# An antibody Fv against glutamine--fructose-6-phosphate aminotransferase

The binder covered a patch of short strands and adjoining loops on glutamine--fructose-6-phosphate aminotransferase from Enterobacteriaceae, where hydrophobic side chains lie among several acidic ones. All structures and binding outcomes here were computed, and none was tested by experiment.

Target sequence: MDSRDPGTLLAARSGSPLVIGLGMGENFIASDQLALLPVTRRFIFLEEGDIAEVTRRTVEIFDKTGAEVKRQEIESNLQYDAGG

Starting Fv: VH: QVQLQESGPGLVKPSETLSLTCAVSGHPLGLLNLYGWIRQPPGRGLEWIGSIDVYGDTNTNPSLKSRATISVDTSKNQFSLKLNSVTAADTAVYYCARGALFAPNFQYWGQGTLVTVSS VL: DIQLTQSPSFLSASVGDRVTIICRASQGISSDLAWYQQKPGKAPKLLIYAASKLQSGVPSRFSGSGSGTEFTLTISSLQPEDFATYYCQQYYSDTLTFGQGTKVEIK

A model of the two together, with the target as the first chain:
Amino acid sequence: MDSRDPGTLLAARSGSPLVIGLGMGENFIASDQLALLPVTRRFIFLEEGDIAEVTRRTVEIFDKTGAEVKRQEIESNLQYDAGG
Amino acid sequence: QVQLQESGPGLVKPSETLSLTCAVSGHPLGLLNLYGWIRQPPGRGLEWIGSIDVYGDTNTNPSLKSRATISVDTSKNQFSLKLNSVTAADTAVYYCARGALFAPNFQYWGQGTLVTVSS
Amino acid sequence: DIQLTQSPSFLSASVGDRVTIICRASQGISSDLAWYQQKPGKAPKLLIYAASKLQSGVPSRFSGSGSGTEFTLTISSLQPEDFATYYCQQYYSDTLTFGQGTKVEIK
């Protein structure tokens, strides 16, 4: 963990699902979108080998070759989400 | 949306130092990014000058290594180029750019700034 | 340094033509090659990375292939907006280098 940048997390997907939740003024990391539904309906699913740099305001994703990539943002479409 | 913007004098006298700054906006300088300087003489091709990461580690084109210094200021979200002892051959459009640290193809570029070396 | 040599240096083609540009490296660079498009007065724009991967937002008529020492950029059906100069760039080495460029003119 890099203590020189305390608002920044690096998260790597290797062998298990990894999901980033996009919140208001804060971003979240979990292995399952269901764990994040209490706090957000907006998600980015990482692919195998991805590394994400996550701050309170930004998400930057790098694939297994080291290249920076854009992953699709997905919004929850559950009945009580009211966003639909 | 990351934006890069070069700034500095557009006219530099021979033998003096060319000094440019790239301001990065829309995103903090990234932990897994590489920040580069590339130049292009009028009507000519692209020449990589050098690159720096947020850790202060640099790589510089061997042809320019004796004259070029690249630095980074994470608190200002900027990185800079100094090129000493310039001649007319250093007249070029200077670009700053951002790529991935471990796969440095450059995805984001500044608009470029022309620096003319003339007495 | 790894030298990149593009061929041709200059070409003229009609709208709808298939255009092929070759980049040759002086030593093996695996697939660590990018292609850029540059229009007059503008910064270069990344088209292809990792020899064959299409950058987000780039039209599918652009494609790249190759590995090792020979790489190809193909435009499957040339459009008027494809008038530009094209550059390859390797990032296998810590010393980054560009090809000399290929200028594509539309007849």

Numbering is sequential along each chain. Binder residues are marked HC (heavy chain) or LC (light chain), and unmarked residues belong to the target. Each variant was made from, and compared with, the best design so far, called the parent.

At the start, CDR-H1 lay against L10, I51 and F62 and hydrogen-bonded to E53, T58, E60 and E68. CDR-H3 paired HC R98 with E60 and E68 and covered G66 and A67, with LC Y49 alongside.

## CDR-H1 and the edges of the site

With HC L31I and HC L32F, predicted binding was reduced. The two leucines had touched T8, L10, I51, E53 and F62, and the variant could not be placed reliably. A beta-branched residue beside a bulky ring may have fitted this surface poorly.

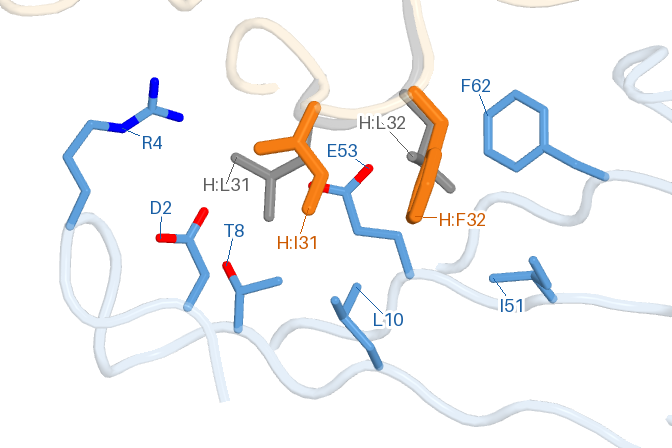
HC L31I and HC L32F near L10, I51, E53 and F62, with old side chains gray, new ones orange and target residues blue. Throughout, dashed lines are the polar contacts of just the one model drawn; the text follows the consensus of the predictions, so the two can differ.

HC P28N with LC S56W was predicted to stabilize the complex. Neither original residue had a steady contact, whereas HC N28 hydrogen-bonded to D5 and LC W56 lay against K70. An amide can donate to a carboxylate, and an indole suits the aliphatic stem of lysine, so either could have helped. This became the parent.

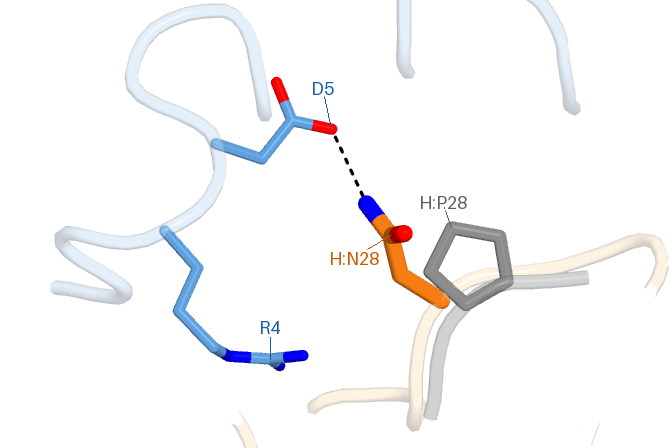
HC P28N beside R4 and D5.

The combination of HC H27D, HC G30V and HC A103M was far inferior by the score, and no dependable pose emerged. HC H27 had bonded to E60, which an aspartate would probably repel. The other changes added bulk where HC G30 grazed E53 and E60 and where HC A103 rested on G66 and A67.

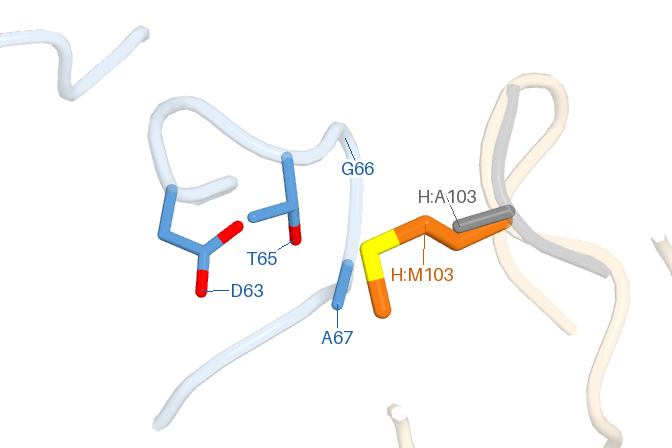
HC A103M, laid onto the earlier design's pose, near D63, T65, G66 and A67.

HC Q107I with LC K53P left predicted binding essentially unchanged. The isoleucine still touched E68 but could not keep the glutamine's hydrogen bond to its backbone, and the proline gave up a salt bridge to D63. LC Y49 gained contact with V69. The lost bonds were apparently dispensable or compensated, and the parent was kept.

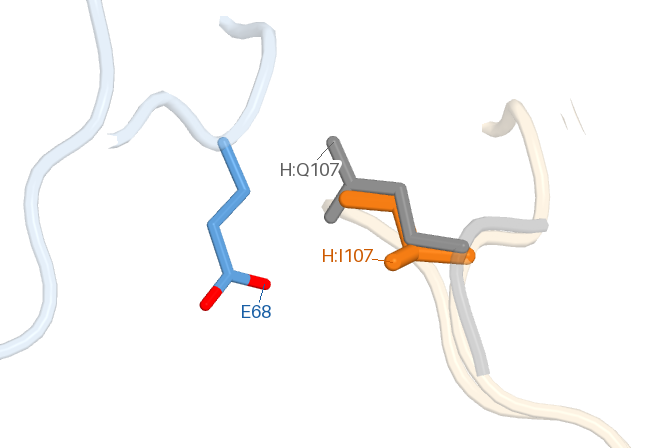
HC Q107I beside E68.

HC L31I and HC L32F, repeated on the current parent, were predicted to be harmful. This time a pose was available: HC I31 kept L10 and the backbone bond to E53 but lost the leucine's packing against D2 and E53. HC F32 added L10 to its contacts with I51 and F62, which evidently was not enough.

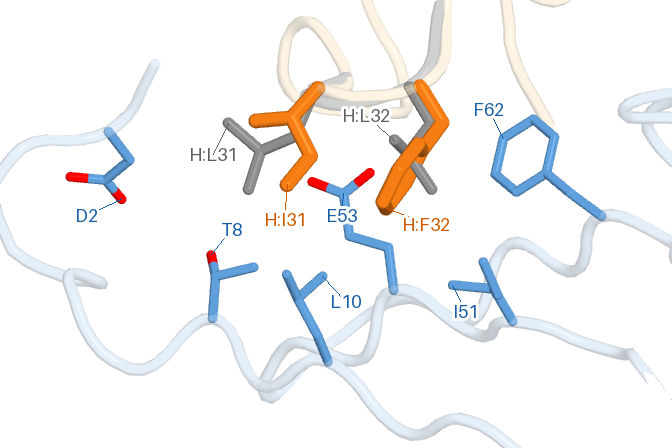
HC L31I and HC L32F among D2, T8, L10, I51, E53 and F62.

## CDR-H3 and the strand surface

Together, HC F102R, LC S52N and LC W56S were predicted to be harmless, though without benefit, and were not retained. The arginine only skimmed the loop around T65, much as the phenylalanine had, and LC position 52 stayed out of contact. LC S56 lost K70 and the LC K53 bridge to D63 disappeared, suggesting that neither contact was essential here.

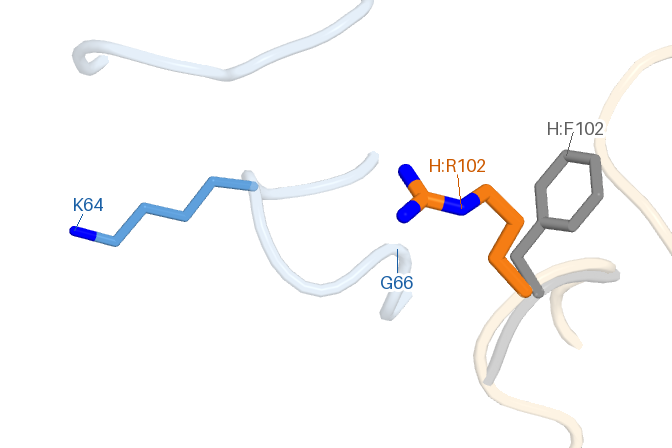
HC F102R near K64 and G66.

Predicted binding was sharply reduced by HC L32T with HC F102V, and the complex had no credible arrangement. HC F102 had hardly reached T65 and G66, whereas HC L32 had covered I51 and F62. Putting a short, polar threonine on that hydrophobic surface seems the likelier cause.

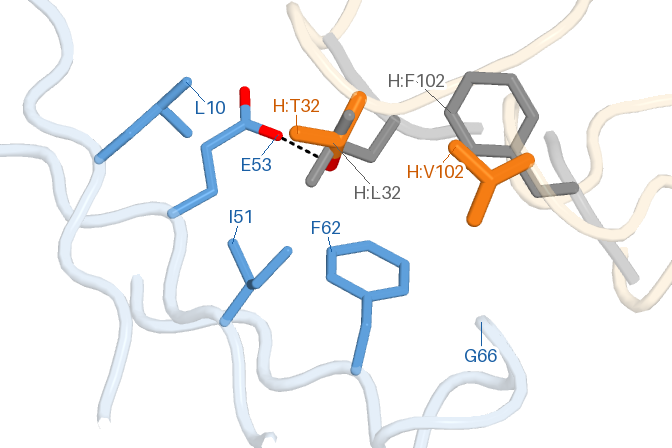
HC L32T and HC F102V with L10, I51, E53, F62 and G66.

A variant carrying HC L31N, HC R98K and HC N105L was superior by the score and became the parent. The asparagine gave up L10 but hydrogen-bonded to D2, R4 and E53, while HC L32 picked up L10. Able both to donate and to accept, an amide plausibly suited this mixture of charges.

HC K98 kept the salt bridge to E60 but not to E68, which also lost its bond to HC N33 and gained one to HC Y108. HC N33 turned to E60, and HC position 105 made no steady contact before or after. The gain belonged to the three changes jointly.

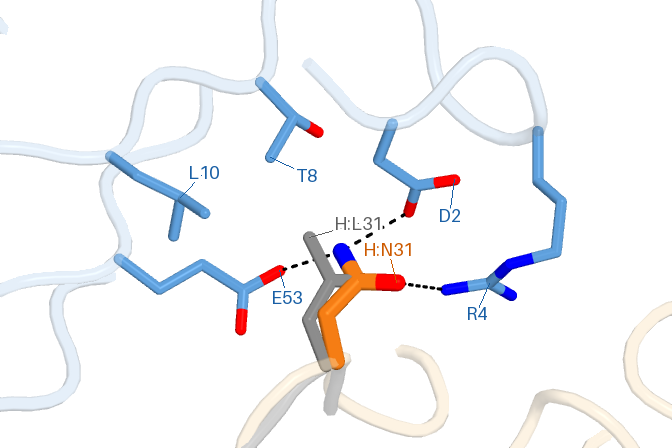
HC L31N among D2, R4, T8, L10 and E53.

HC L32D with HC Y108S was predicted to destabilize the complex severely, leaving its geometry uncertain. The aspartate put a charge where leucine had covered L10 and F62, and serine was probably too short to replace the tyrosine's bonds to E68 and K70.

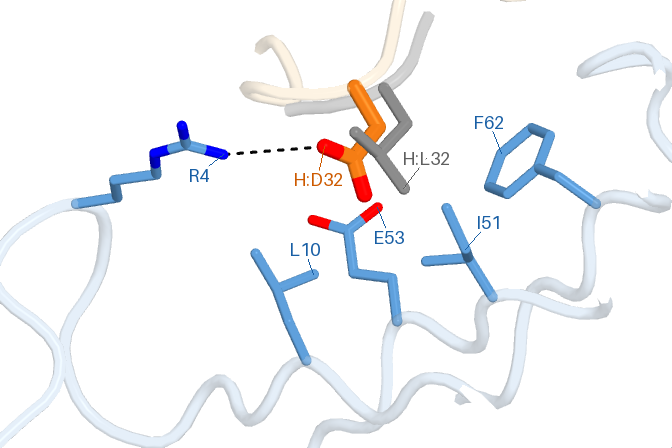
HC L32D near R4, L10, I51, E53 and F62.

Pairing HC H27S with HC F102R improved predicted binding, and both were carried forward. The histidine had by now retained only T58, whereas the serine hydrogen-bonded to E60. HC R102 settled against G66, and HC N33 exchanged its E60 bond for contact with F62. The arginine's earlier appearance in a neutral variant hints at a role for the serine, but the backgrounds and accompanying changes differed.

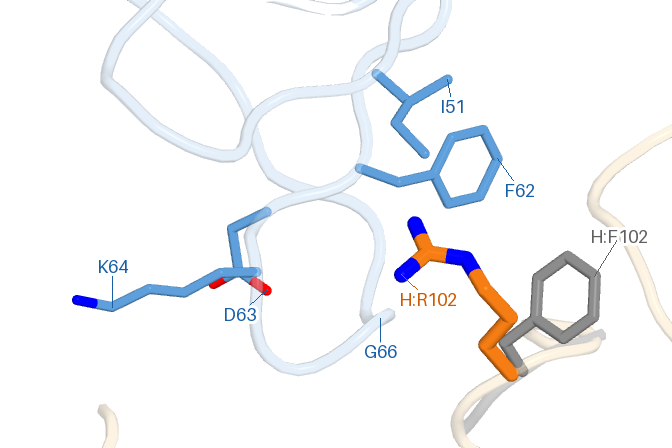
HC F102R with I51, F62, D63, K64 and G66.

HC G30V with HC N31D was predicted to be very harmful, and no trustworthy pose was found. HC N31 had bonded to R4 and E53; aspartate might suit the former but would face like charge at the latter. Valine at the neighbouring glycine may also have strained the loop.

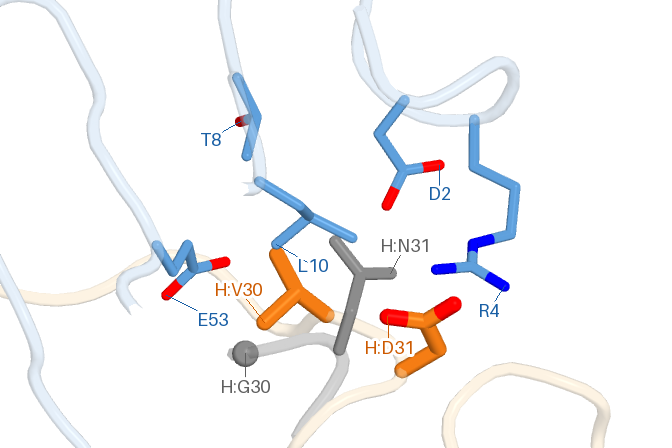
HC G30V and HC N31D near D2, R4, T8, L10 and E53.

## The loop from D63 to K70 and its surroundings

HC Y108E with LC Y49L proved inferior by the score. The glutamate lost the tyrosine's contacts with E68 and K70, perhaps repelled by E68. The leucine still touched A67 but had no hydroxyl for D63, and the light chain lost contact with T65. New bonds from HC N31 to D2 and LC K53 to D63 did not make up the difference.

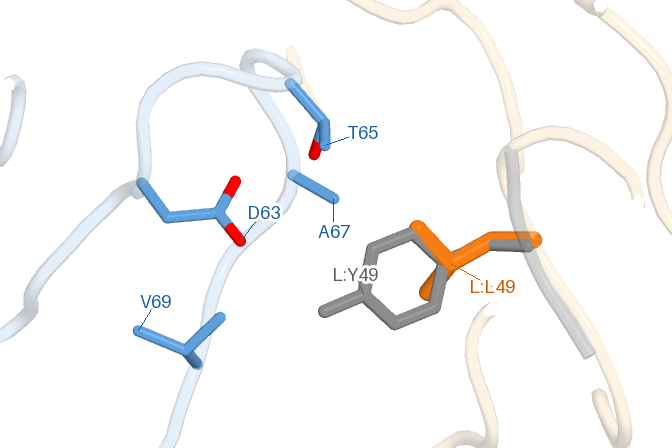
LC Y49L near D63, T65, A67 and V69.

For HC G26S, HC G30S and LC Y49F together, predicted binding was reduced. HC position 26 still only brushed T58. HC S30 and HC N33 bonded to E60, but HC S27 let go of it, and HC Y108 lost K70. Like the leucine before it, LC F49 kept A67 without bonding to D63, which suggests that the tyrosine hydroxyl mattered.

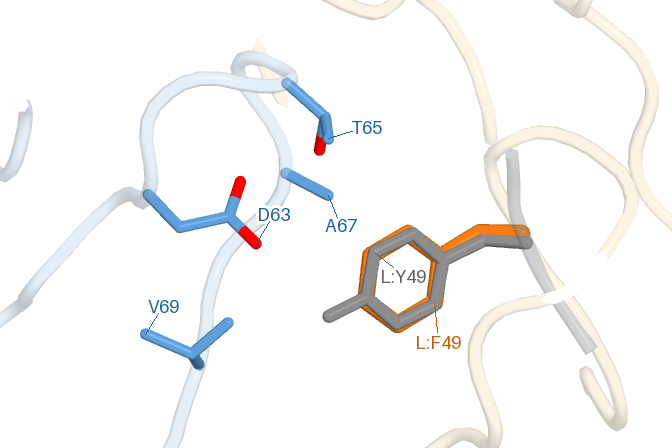
LC Y49F near D63, T65, A67 and V69.

HC A103N with LC W56E was far inferior by the score. The asparagine traded the alanine's fit against G66 for a bond to the T65 backbone, and HC R102 also lost G66. LC E56 still touched K70. Since serine there had been tolerated in another combination, crowding at HC position 103 is a plausible cause, although these modest shifts hardly explain so large a drop.

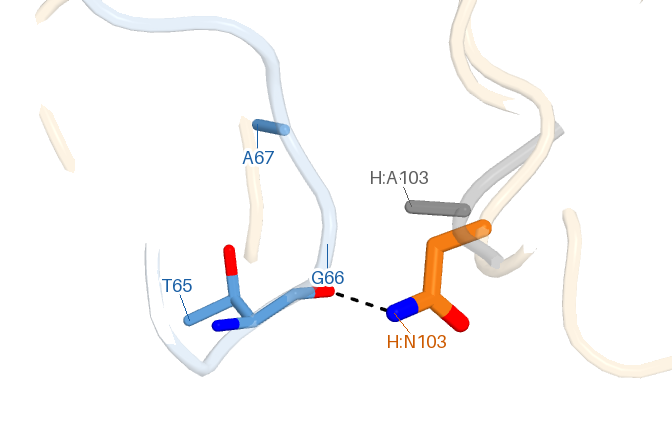
HC A103N beside T65, G66 and A67.

HC G30N, HC A100L and LC W56V were predicted to destabilize the complex greatly, and the Fv could not be positioned with confidence. The original residues had grazed E53, rested on F62 and lain against K70, respectively. Leucine may have overfilled the space beside F62, though replacing the glycine could also have been costly.

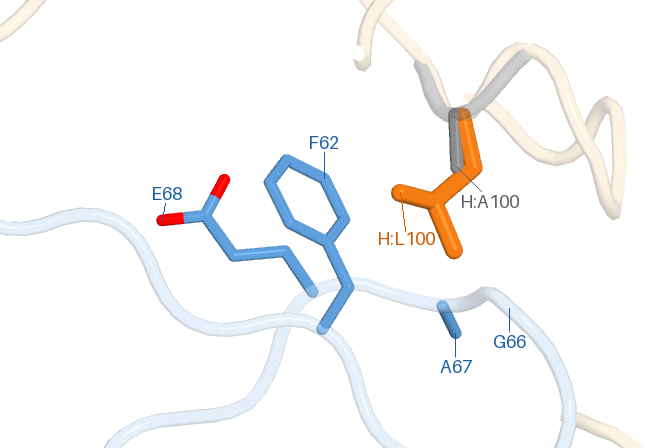
HC A100L, laid onto the earlier design's pose, near F62, G66, A67 and E68.

With HC N33F and HC K98N, predicted binding was greatly reduced, again without a reliable pose. A neutral asparagine could not preserve the lysine's salt bridge to E60, and a phenyl ring may have been too large where HC N33 had met F62.

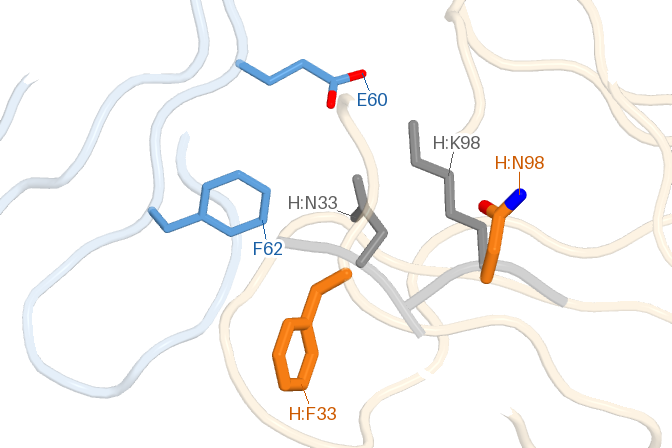
HC N33F and HC K98N, laid onto the earlier design's pose, near E60 and F62.

## The interface as a whole

The best design carried HC H27S, P28N, L31N, R98K, F102R and N105L, together with LC S56W. It was far superior to the start by the score, and its interface was predicted with moderate confidence.

Final Fv: VH: QVQLQESGPGLVKPSETLSLTCAVSGSNLGNLNLYGWIRQPPGRGLEWIGSIDVYGDTNTNPSLKSRATISVDTSKNQFSLKLNSVTAADTAVYYCAKGALRAPLFQYWGQGTLVTVSS VL: DIQLTQSPSFLSASVGDRVTIICRASQGISSDLAWYQQKPGKAPKLLIYAASKLQWGVPSRFSGSGSGTEFTLTISSLQPEDFATYYCQQYYSDTLTFGQGTKVEIK

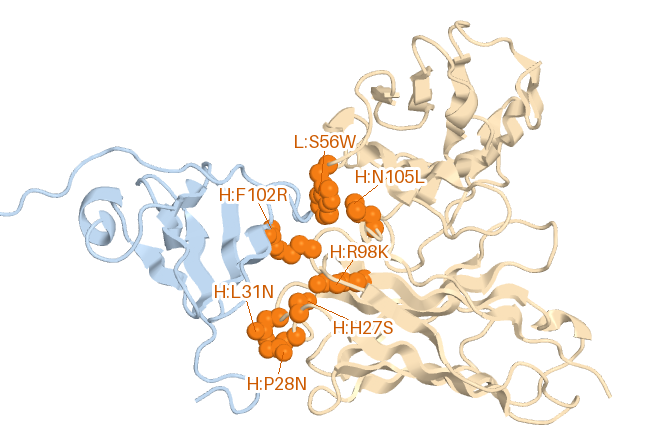
The final complex, with the target pale blue, the binder pale orange and side chains that differ from the start as orange spheres.

Because changes always came in groups, individual preferences remain inferences. The predictions favor leucine at HC 32 on L10, I51 and F62, surrounded by polar partners: an amide at HC 31 for R4 and E53, and a hydroxyl at HC 27 and a positive charge at HC 98 for E60. They also favor alanines at HC 100 and 103 against F62 and G66, and tyrosines at HC 108, for E68 and K70, and LC 49, for D63 and A67.

On the same computed evidence, a binder should avoid acidic side chains facing E53, E60 or E68, polar or aromatic replacements for HC L32, loss of the glycine at HC 30, and extra bulk at HC 33, 100 or 103.